# Side-chain substitutions in a minibinder against a PRY3-like cell wall protein

The target is a PRY3-like cell wall protein from Enteropneusta, or possibly one domain of it: MCLKESQLCDGLIYCLDYSDEVECGYGETDSNGCTVPKQMGNSGTKYFEDQLLEAHNYFRCLHGVEPLTWDSSLAQTGQLVAQDNADRGMLKHSSYGYGENLAMSGLEDMSYATGYGFVKMWYDEIDFYNYNNPGFFSSTGHFTQVVWADSKTLGCGAVDDGTRVWLACEYSPPGNYNNKFSSNVPQPL

The starting design is a 66-residue minibinder: MKLKITKRKAKGLAYMLTLKDEEGNKRFLSIPKALIEVDEGDEVEKDPDNNEYYFEHNGEKATYLL

Predicted complex (target, then binder):
């Protein structure tokens, strides 16, 4: 009732009872052992940090890449970056020296972005990635950092400023090094 | 550099854009929907020296930094 079919399973919560995220295969494990993040249908009951980590590790699994582990020092850095961007009203990369993905979402649409929804925004740049010409491109740099094999730890921070959510995720070691894309950004399994 | 949006696909939290320059070369870019509304035919400027993109739609302006 509160949904169009195109709104199902897109990582947005449109219904207060979470009915829009039921039956999306959450928690199901595919033949390669990759488990869709379980909390998409219950995202109101799962911490945002857990959603972000699980979503990263789901997409990394699709590429045969080892999971990231959470680092609270990186999360503190992400919080500072998210706050700075909220204060300035613009997404701008920091100079802390980590790998970094930035995002924002509005609150006006009676929907809330989930951690899965934010990471999917970054991962979907895979549609622009050319495996026959690996490298850094502004069109794919978020995707390549999400799946960057040599990155081991993740920490994210977020700020809700009343109109938008501002997100910054920090990665260590940083990804997107020239000449390292072939080994760090494998094709999906 | 002057670019034009030739295709816009809404997907989750993003608009996935195909842009063309004045020579017809394609570029792709994903932007947050919350950044700014955009339509096919809108002009976009890119700083030639960095990954800064400048959007304008119905008088509203936004800068996207990568």
């Amino acid at each position: 009732m509160c949904l169009k079919e195109s709104q199902l399973c897109d990582g947005l919560i449109y219904c207060l009872d979470y009915s829009d995220e039921v039956e999306c295969g959450y928690g199901e494990t595919d033949s390669n052992g990759c488990t869709v993040p379980k909390q998409m249908g219950n995202s109101g009951t799962k911490y945002f940090e857990d959603q972000l980590l699980e979503a990263h590790n789901y997409f990394r699994c699709l590429h045969g890449v080892e999971p990231l582990t959470w680092d609270s020092s990186l999360a503190q850095t992400g919080q500072l970056v998210a706050q700075d961007n909220a204060d300035r009203g613009m997404l701008k990369h920091s100079s802390y020296g980590y790998g970094e993905n930035l995002a924002m979402s509005g609150l006006e649409d009676m929907s809330y972005a989930t951690g899965y929804g934010f990471v999917k925004m970054w991962y979907d740049e895979i549609d622009f990635y050319n495996y026959n010409n690996p490298g850094f491109f502004s069109s794919t740099g978020h995707f390549t950092q999400v799946v960057w094999a040599d990155s081991k730890t993740l920490g994210c921070g977020a700020v809700d400023d009343g109109t938008r959510v501002w997100l910054a995720c920090e990665y260590s070691p940083p990804g997107n090094y020239n000449n390292k894309f072939s080994s760090n950004v494998p094709q999906p399994l | 550099m002057k670019l034009k949006i030739t295709k816009r696909k809404a997907k989750g939290l993003a608009y996935m854009l195909t842009l063309k320059d004045e020579e017809g070369n394609k570029r792709f870019l994903s932007i947050p929907k919350a950044l700014i509304e955009v339509d096919e035919g809108d002009e976009v400027e890119k700083d030639p020296d960095n990954n800064e993109y400048y959007f304008e739609h119905n008088g509203e302006k936004a800068t996207y930094l990568l």

The site has a largely hydrophobic patch, where binder L13 lies against target L12, A113, G117, F118 and M121. Nearby, binder P32, A34 and L35 gather around target M104. Along a target helix, binder K11 forms salt bridges with D124 and D127, while binder M16 and F28 meet F128. The binder's C-terminal residues reach target M90, K92 and S138.

All structures and binding outcomes here are computed predictions, and none has been measured experimentally. Substitutions are always in the binder, and each variant is compared with the reference, meaning the best design so far.

## 1. A34V

A34V scores far below the starting design. In its binder loop, alanine rests against target M104 and S105, with a backbone hydrogen bond to target R164. With valine, the binder cannot be placed reliably. A branched side chain may be too bulky for a loop that approaches the target this closely.

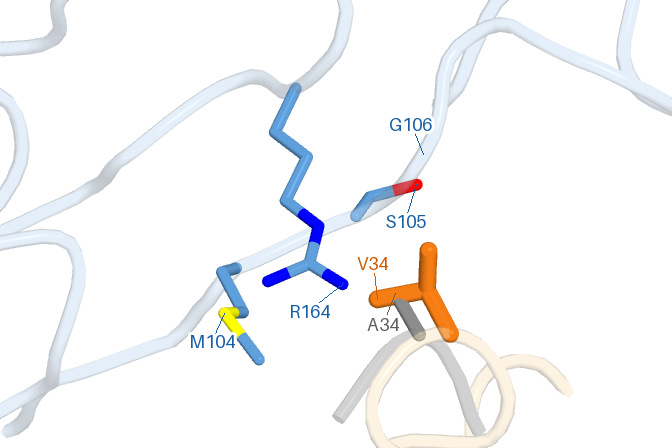
A34V beside target M104, S105, G106 and R164, with the old side chain gray, the new one orange and target residues blue. Each close-up shows one of several predicted models, with close polar atoms joined by dashes; the text follows the consensus of the predictions, so the two can differ.

## 2. N51L

N51L is expected to hurt binding badly. The loop asparagine touches target S138, whereas the leucine variant has no dependable bound structure. A polar side chain may suit this loop or the neighboring serine better, though that contact alone does not explain so large a loss.

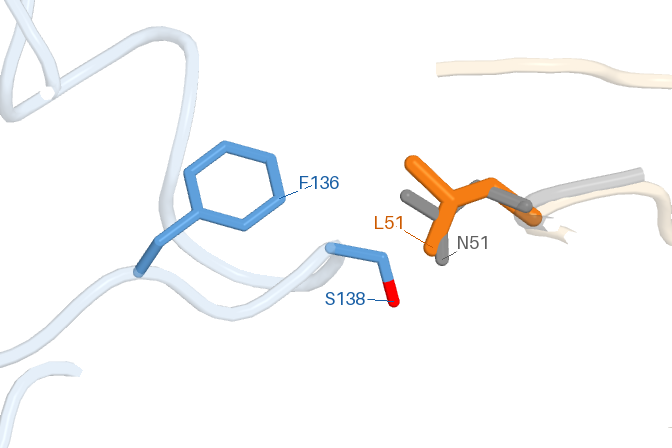
N51L with target F136 and S138.

## 3. L65E

L65E is predicted to bind more tightly and becomes the reference. Leucine, on the binder's last strand, lies against target M90 and K92. Glutamate instead forms a salt bridge with target K92 and a hydrogen bond to the backbone of target H93. The gain plausibly comes from engaging polar groups that leucine cannot pair with.

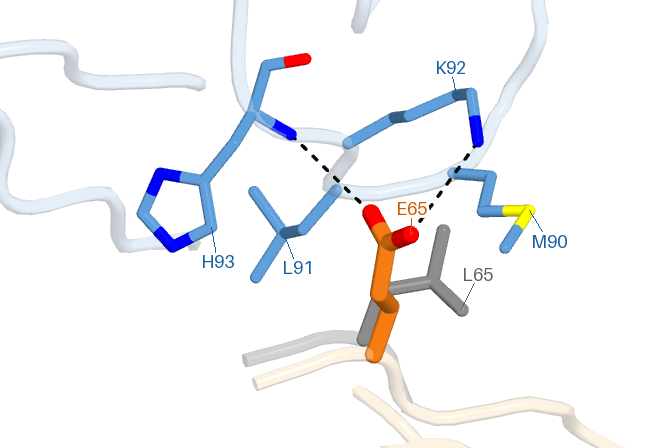
L65E alongside target M90, L91, K92 and H93.

## 4. L13M

With L13M, the design scores below the reference. Methionine touches the same target residues as leucine now does: L12, S105, A113, G117, F118 and M121. A close approach between the like charges of binder K11 and target K120 even disappears, so the contacts do not account for the decline. Leucine's less flexible, branched shape may simply fit better.

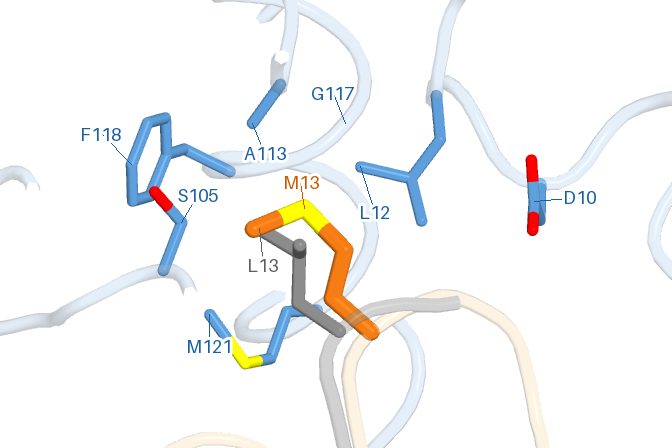
L13M among target residues including L12, A113, F118 and M121.

## 5. L13D

L13D is predicted to destabilize the complex severely. Leucine's hydrophobic contacts give way to a model with no trustworthy binding position. The likely reason is the cost of stripping water from a carboxylate and placing it among target L12, F118 and M121, which offer no compensating charge.

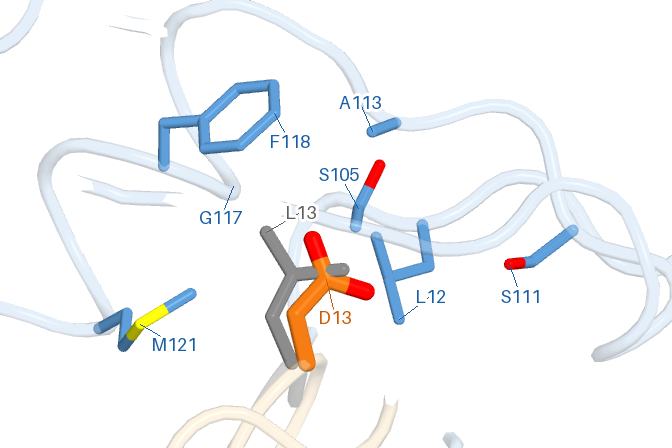
L13D overlaid on the reference pose, near target L12, A113, F118 and M121.

## 6. F28Y

F28Y is expected to help, and it is carried forward with L65E. Both rings, projecting from the binder's third strand, lie against target F128. Tyrosine preserves that aromatic contact and adds a hydroxyl, which might suit a partly exposed position. No new hydrogen bond to the target appears, so the source of the gain is uncertain.

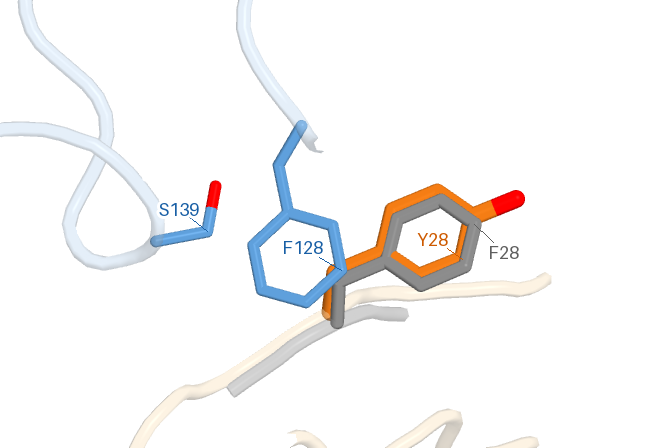
F28Y next to target F128 and S139.

## 7. L66A

L66A scores above the reference and joins L65E/F28Y. The terminal alanine still touches target S138, and its backbone now hydrogen-bonds to target H93. Binder N51 and Y53 also settle against S138, while binder E65 gains packing against H93 and loses its salt bridge to target K92.

A smaller side chain seems to let this end of the binder seat more closely. The design improves despite losing the salt bridge, so that pairing appears dispensable here.

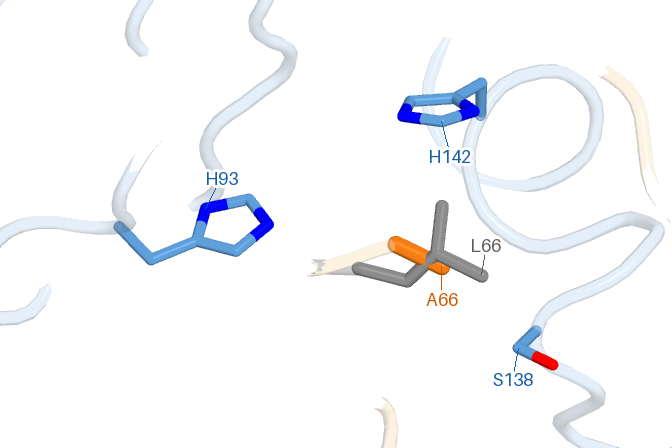
L66A with target H93, S138 and H142.

## 8. L13D

On the L65E/F28Y/L66A background, L13D again scores far below the reference. Leucine here contacts target L12, S105, A113, F118 and M121, and aspartate leaves the binder's placement unresolved. The gains elsewhere apparently cannot offset a charge in this hydrophobic patch.

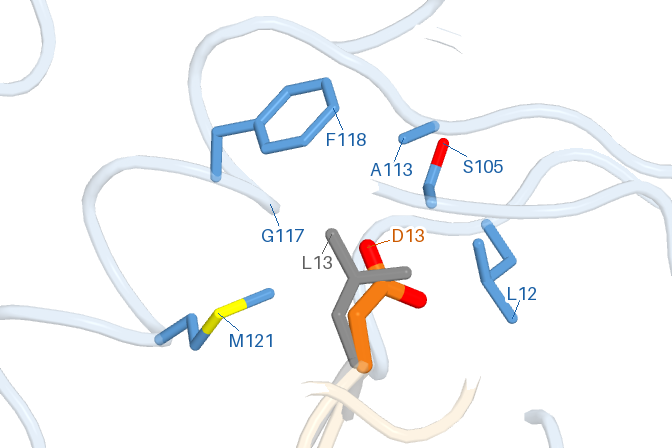
L13D superimposed on the updated reference pose, with target L12, S105, A113, G117, F118 and M121.

## 9. L17Q

The L17Q variant is predicted to bind much more weakly. Both leucine and glutamine, on the binder's second strand, only graze target F128, so direct contacts offer little explanation. Leucine may support the binder's own hydrophobic packing, which a polar amide could disturb.

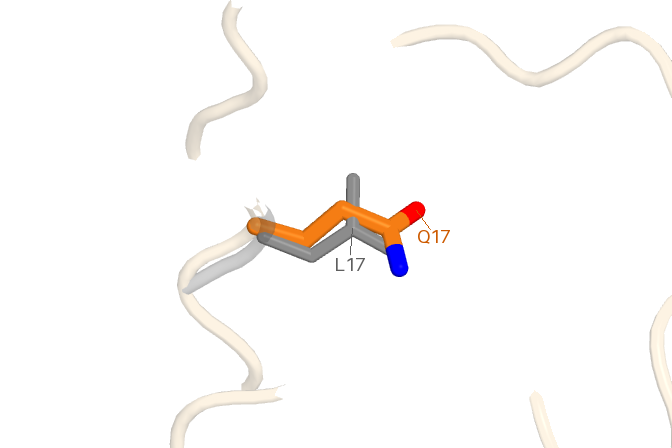
L17Q, with no target residue close enough to be drawn.

## 10. L29M

L29M is expected to hurt considerably. Leucine on the third strand makes only glancing contact with target F128, S138 and S139, and methionine just brushes F128 and S139. Elsewhere, target S138 loses its contact with binder N51 and its hydrogen bond with binder Y53.

This suggests that methionine shifts neighboring parts of the binder. Binder K11 also moves clear of the like-charged target K120, but any benefit from that is outweighed.

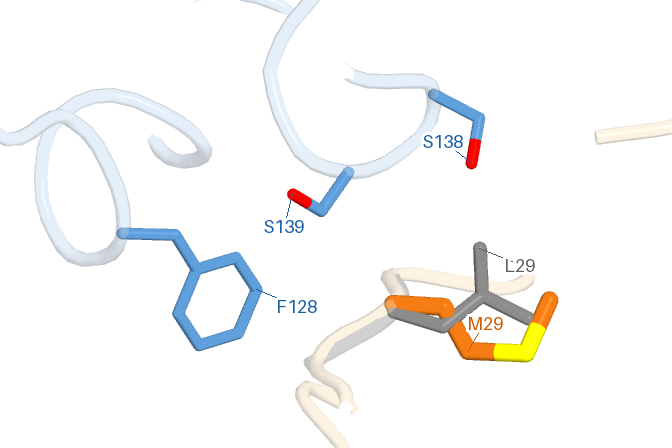
L29M near target F128, S138 and S139.

## 11. Y64V

Y64V scores far below the reference. Tyrosine on the last strand leans against target L91, and with valine no convincing bound arrangement emerges. The shorter side chain may fail to reach L91, or the missing ring may leave the strand poorly supported.

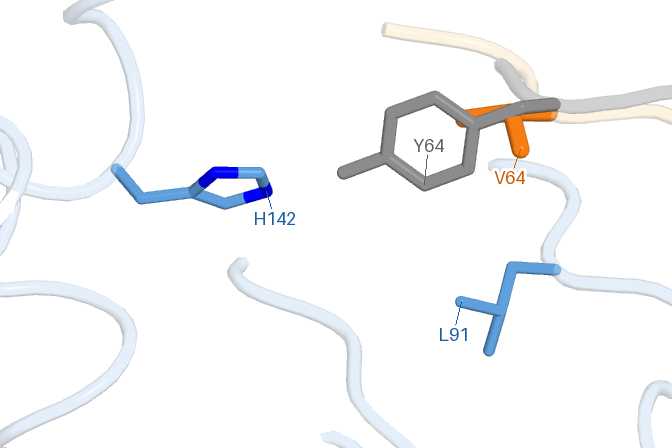
Y64V with target L91 and H142.

## 12. T63V

T63V leaves predicted binding essentially unchanged, and the reference keeps threonine. These similarly shaped side chains both rest on target M90 from the last strand. Swapping the hydroxyl for a methyl makes little difference, suggesting that the hydroxyl has no important role.

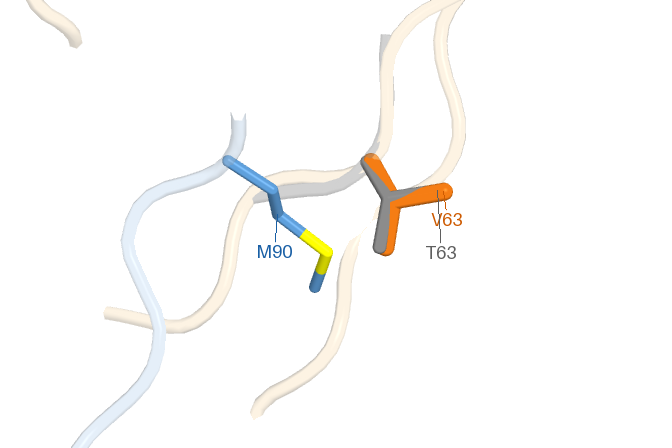
T63V beside target M90.

## 13. P32L

P32L is predicted to destabilize the complex greatly. Proline, at the end of the third strand, sits against target M104, while the leucine variant finds no well-defined position. Proline's compact ring and constrained backbone may both matter for presenting the following loop, which carries binder A34.

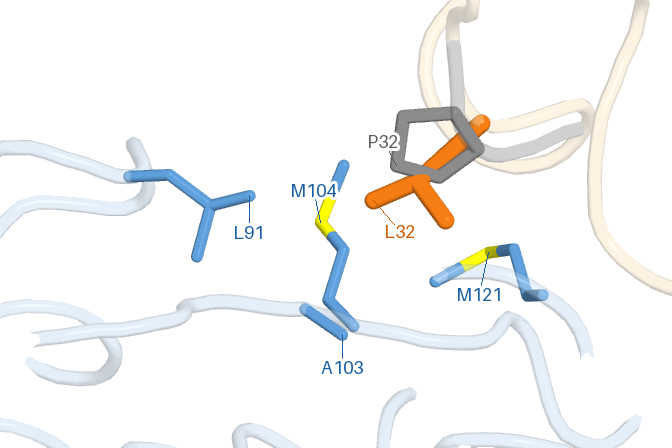
P32L among target L91, A103, M104 and M121.

## 14. T63Y

T63Y scores about level with the reference and is not carried forward. Tyrosine contacts target M90 just as threonine does. Together with the valine result, this suggests a position that has room for different side chains but gains little from extra bulk.

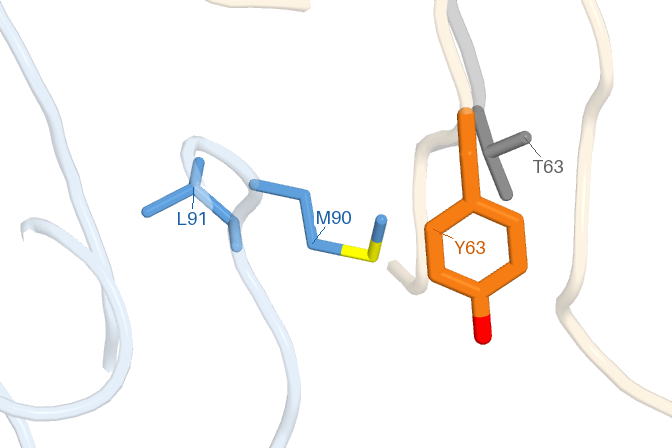
T63Y with target M90 and L91.

## 15. A66F

With A66F, the binder is predicted to bind more weakly. Phenylalanine reaches target F136, S138, G141 and H142, but the backbone hydrogen bond to target H93 is gone. Binder A14 and L29 gain contacts with target M121 and S138, respectively, and binder E65 regains its salt bridge to target K92. Meanwhile, binder Y53, Y64 and E65 lose packing against target S138, L91 and H93, respectively.

As with leucine here, a large side chain seems to prevent the seating that alanine allows, and the added contacts do not make up for it.

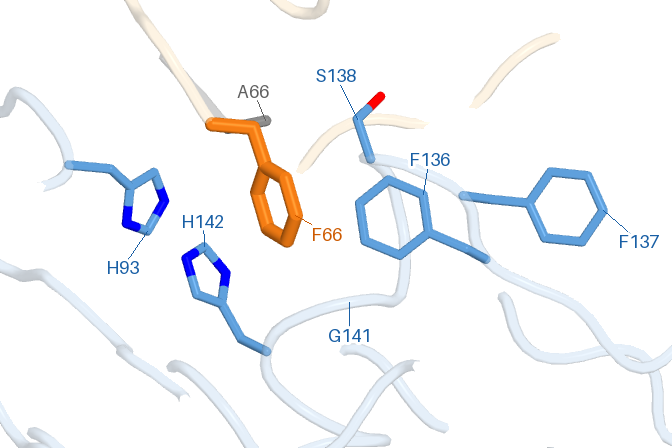
A66F with target residues including H93, F136, S138, G141 and H142.

## 16. K33V

K33V is expected to hurt severely. The loop lysine has no consistent contact with the target, yet the valine variant cannot be positioned with confidence. Contacts do not explain this result. Valine might distort the loop between binder P32 and A34, or the lysine's charge might contribute at longer range.

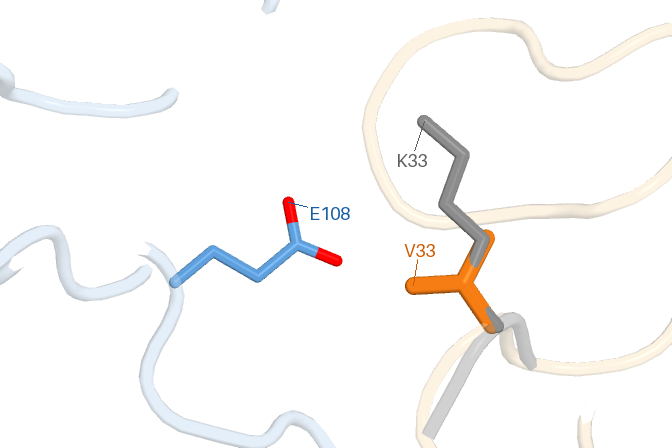
K33V laid onto the reference pose, with target E108.

## What this target wants from a binder

The best design is L65E/F28Y/L66A, which scores far above the start: MKLKITKRKAKGLAYMLTLKDEEGNKRYLSIPKALIEVDEGDEVEKDPDNNEYYFEHNGEKATYEA

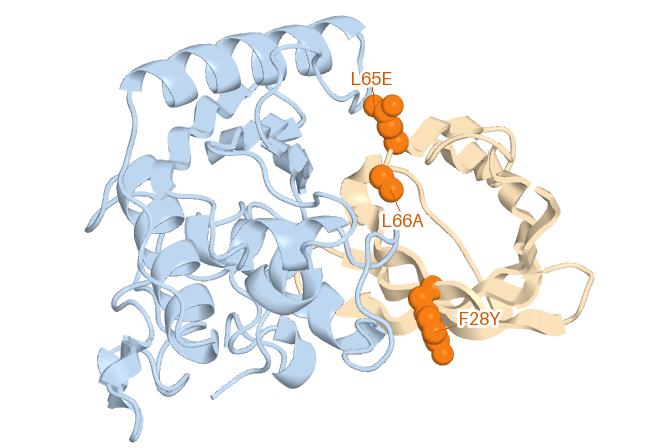
The final complex, with the target pale blue, the binder pale orange and the side chains of binder Y28, E65 and A66 as orange spheres.

The predictions favor leucine at binder position 13 against the target's hydrophobic patch, where methionine fares worse and aspartate far worse. Around target M104, they favor the compact binder residues P32 and A34. Against target F128, tyrosine is preferred to phenylalanine at position 28. Binder K11, M16 and S30 also keep their contacts along that helix, although no variant tests them.

At the binder's C-terminus, the preferred combination is aromatic Y64 against target L91, E65 hydrogen-bonding to the backbone of target H93, and a small A66 whose own backbone reaches H93. Position 63 accepts threonine, valine or tyrosine about equally.

The predictions argue against a negative charge at binder position 13 and added bulk at 32, 34 or 66. They also favor keeping binder L17, L29, K33 and N51: these residues touch the target little or not at all, yet the substitution tried at each carries a large predicted cost.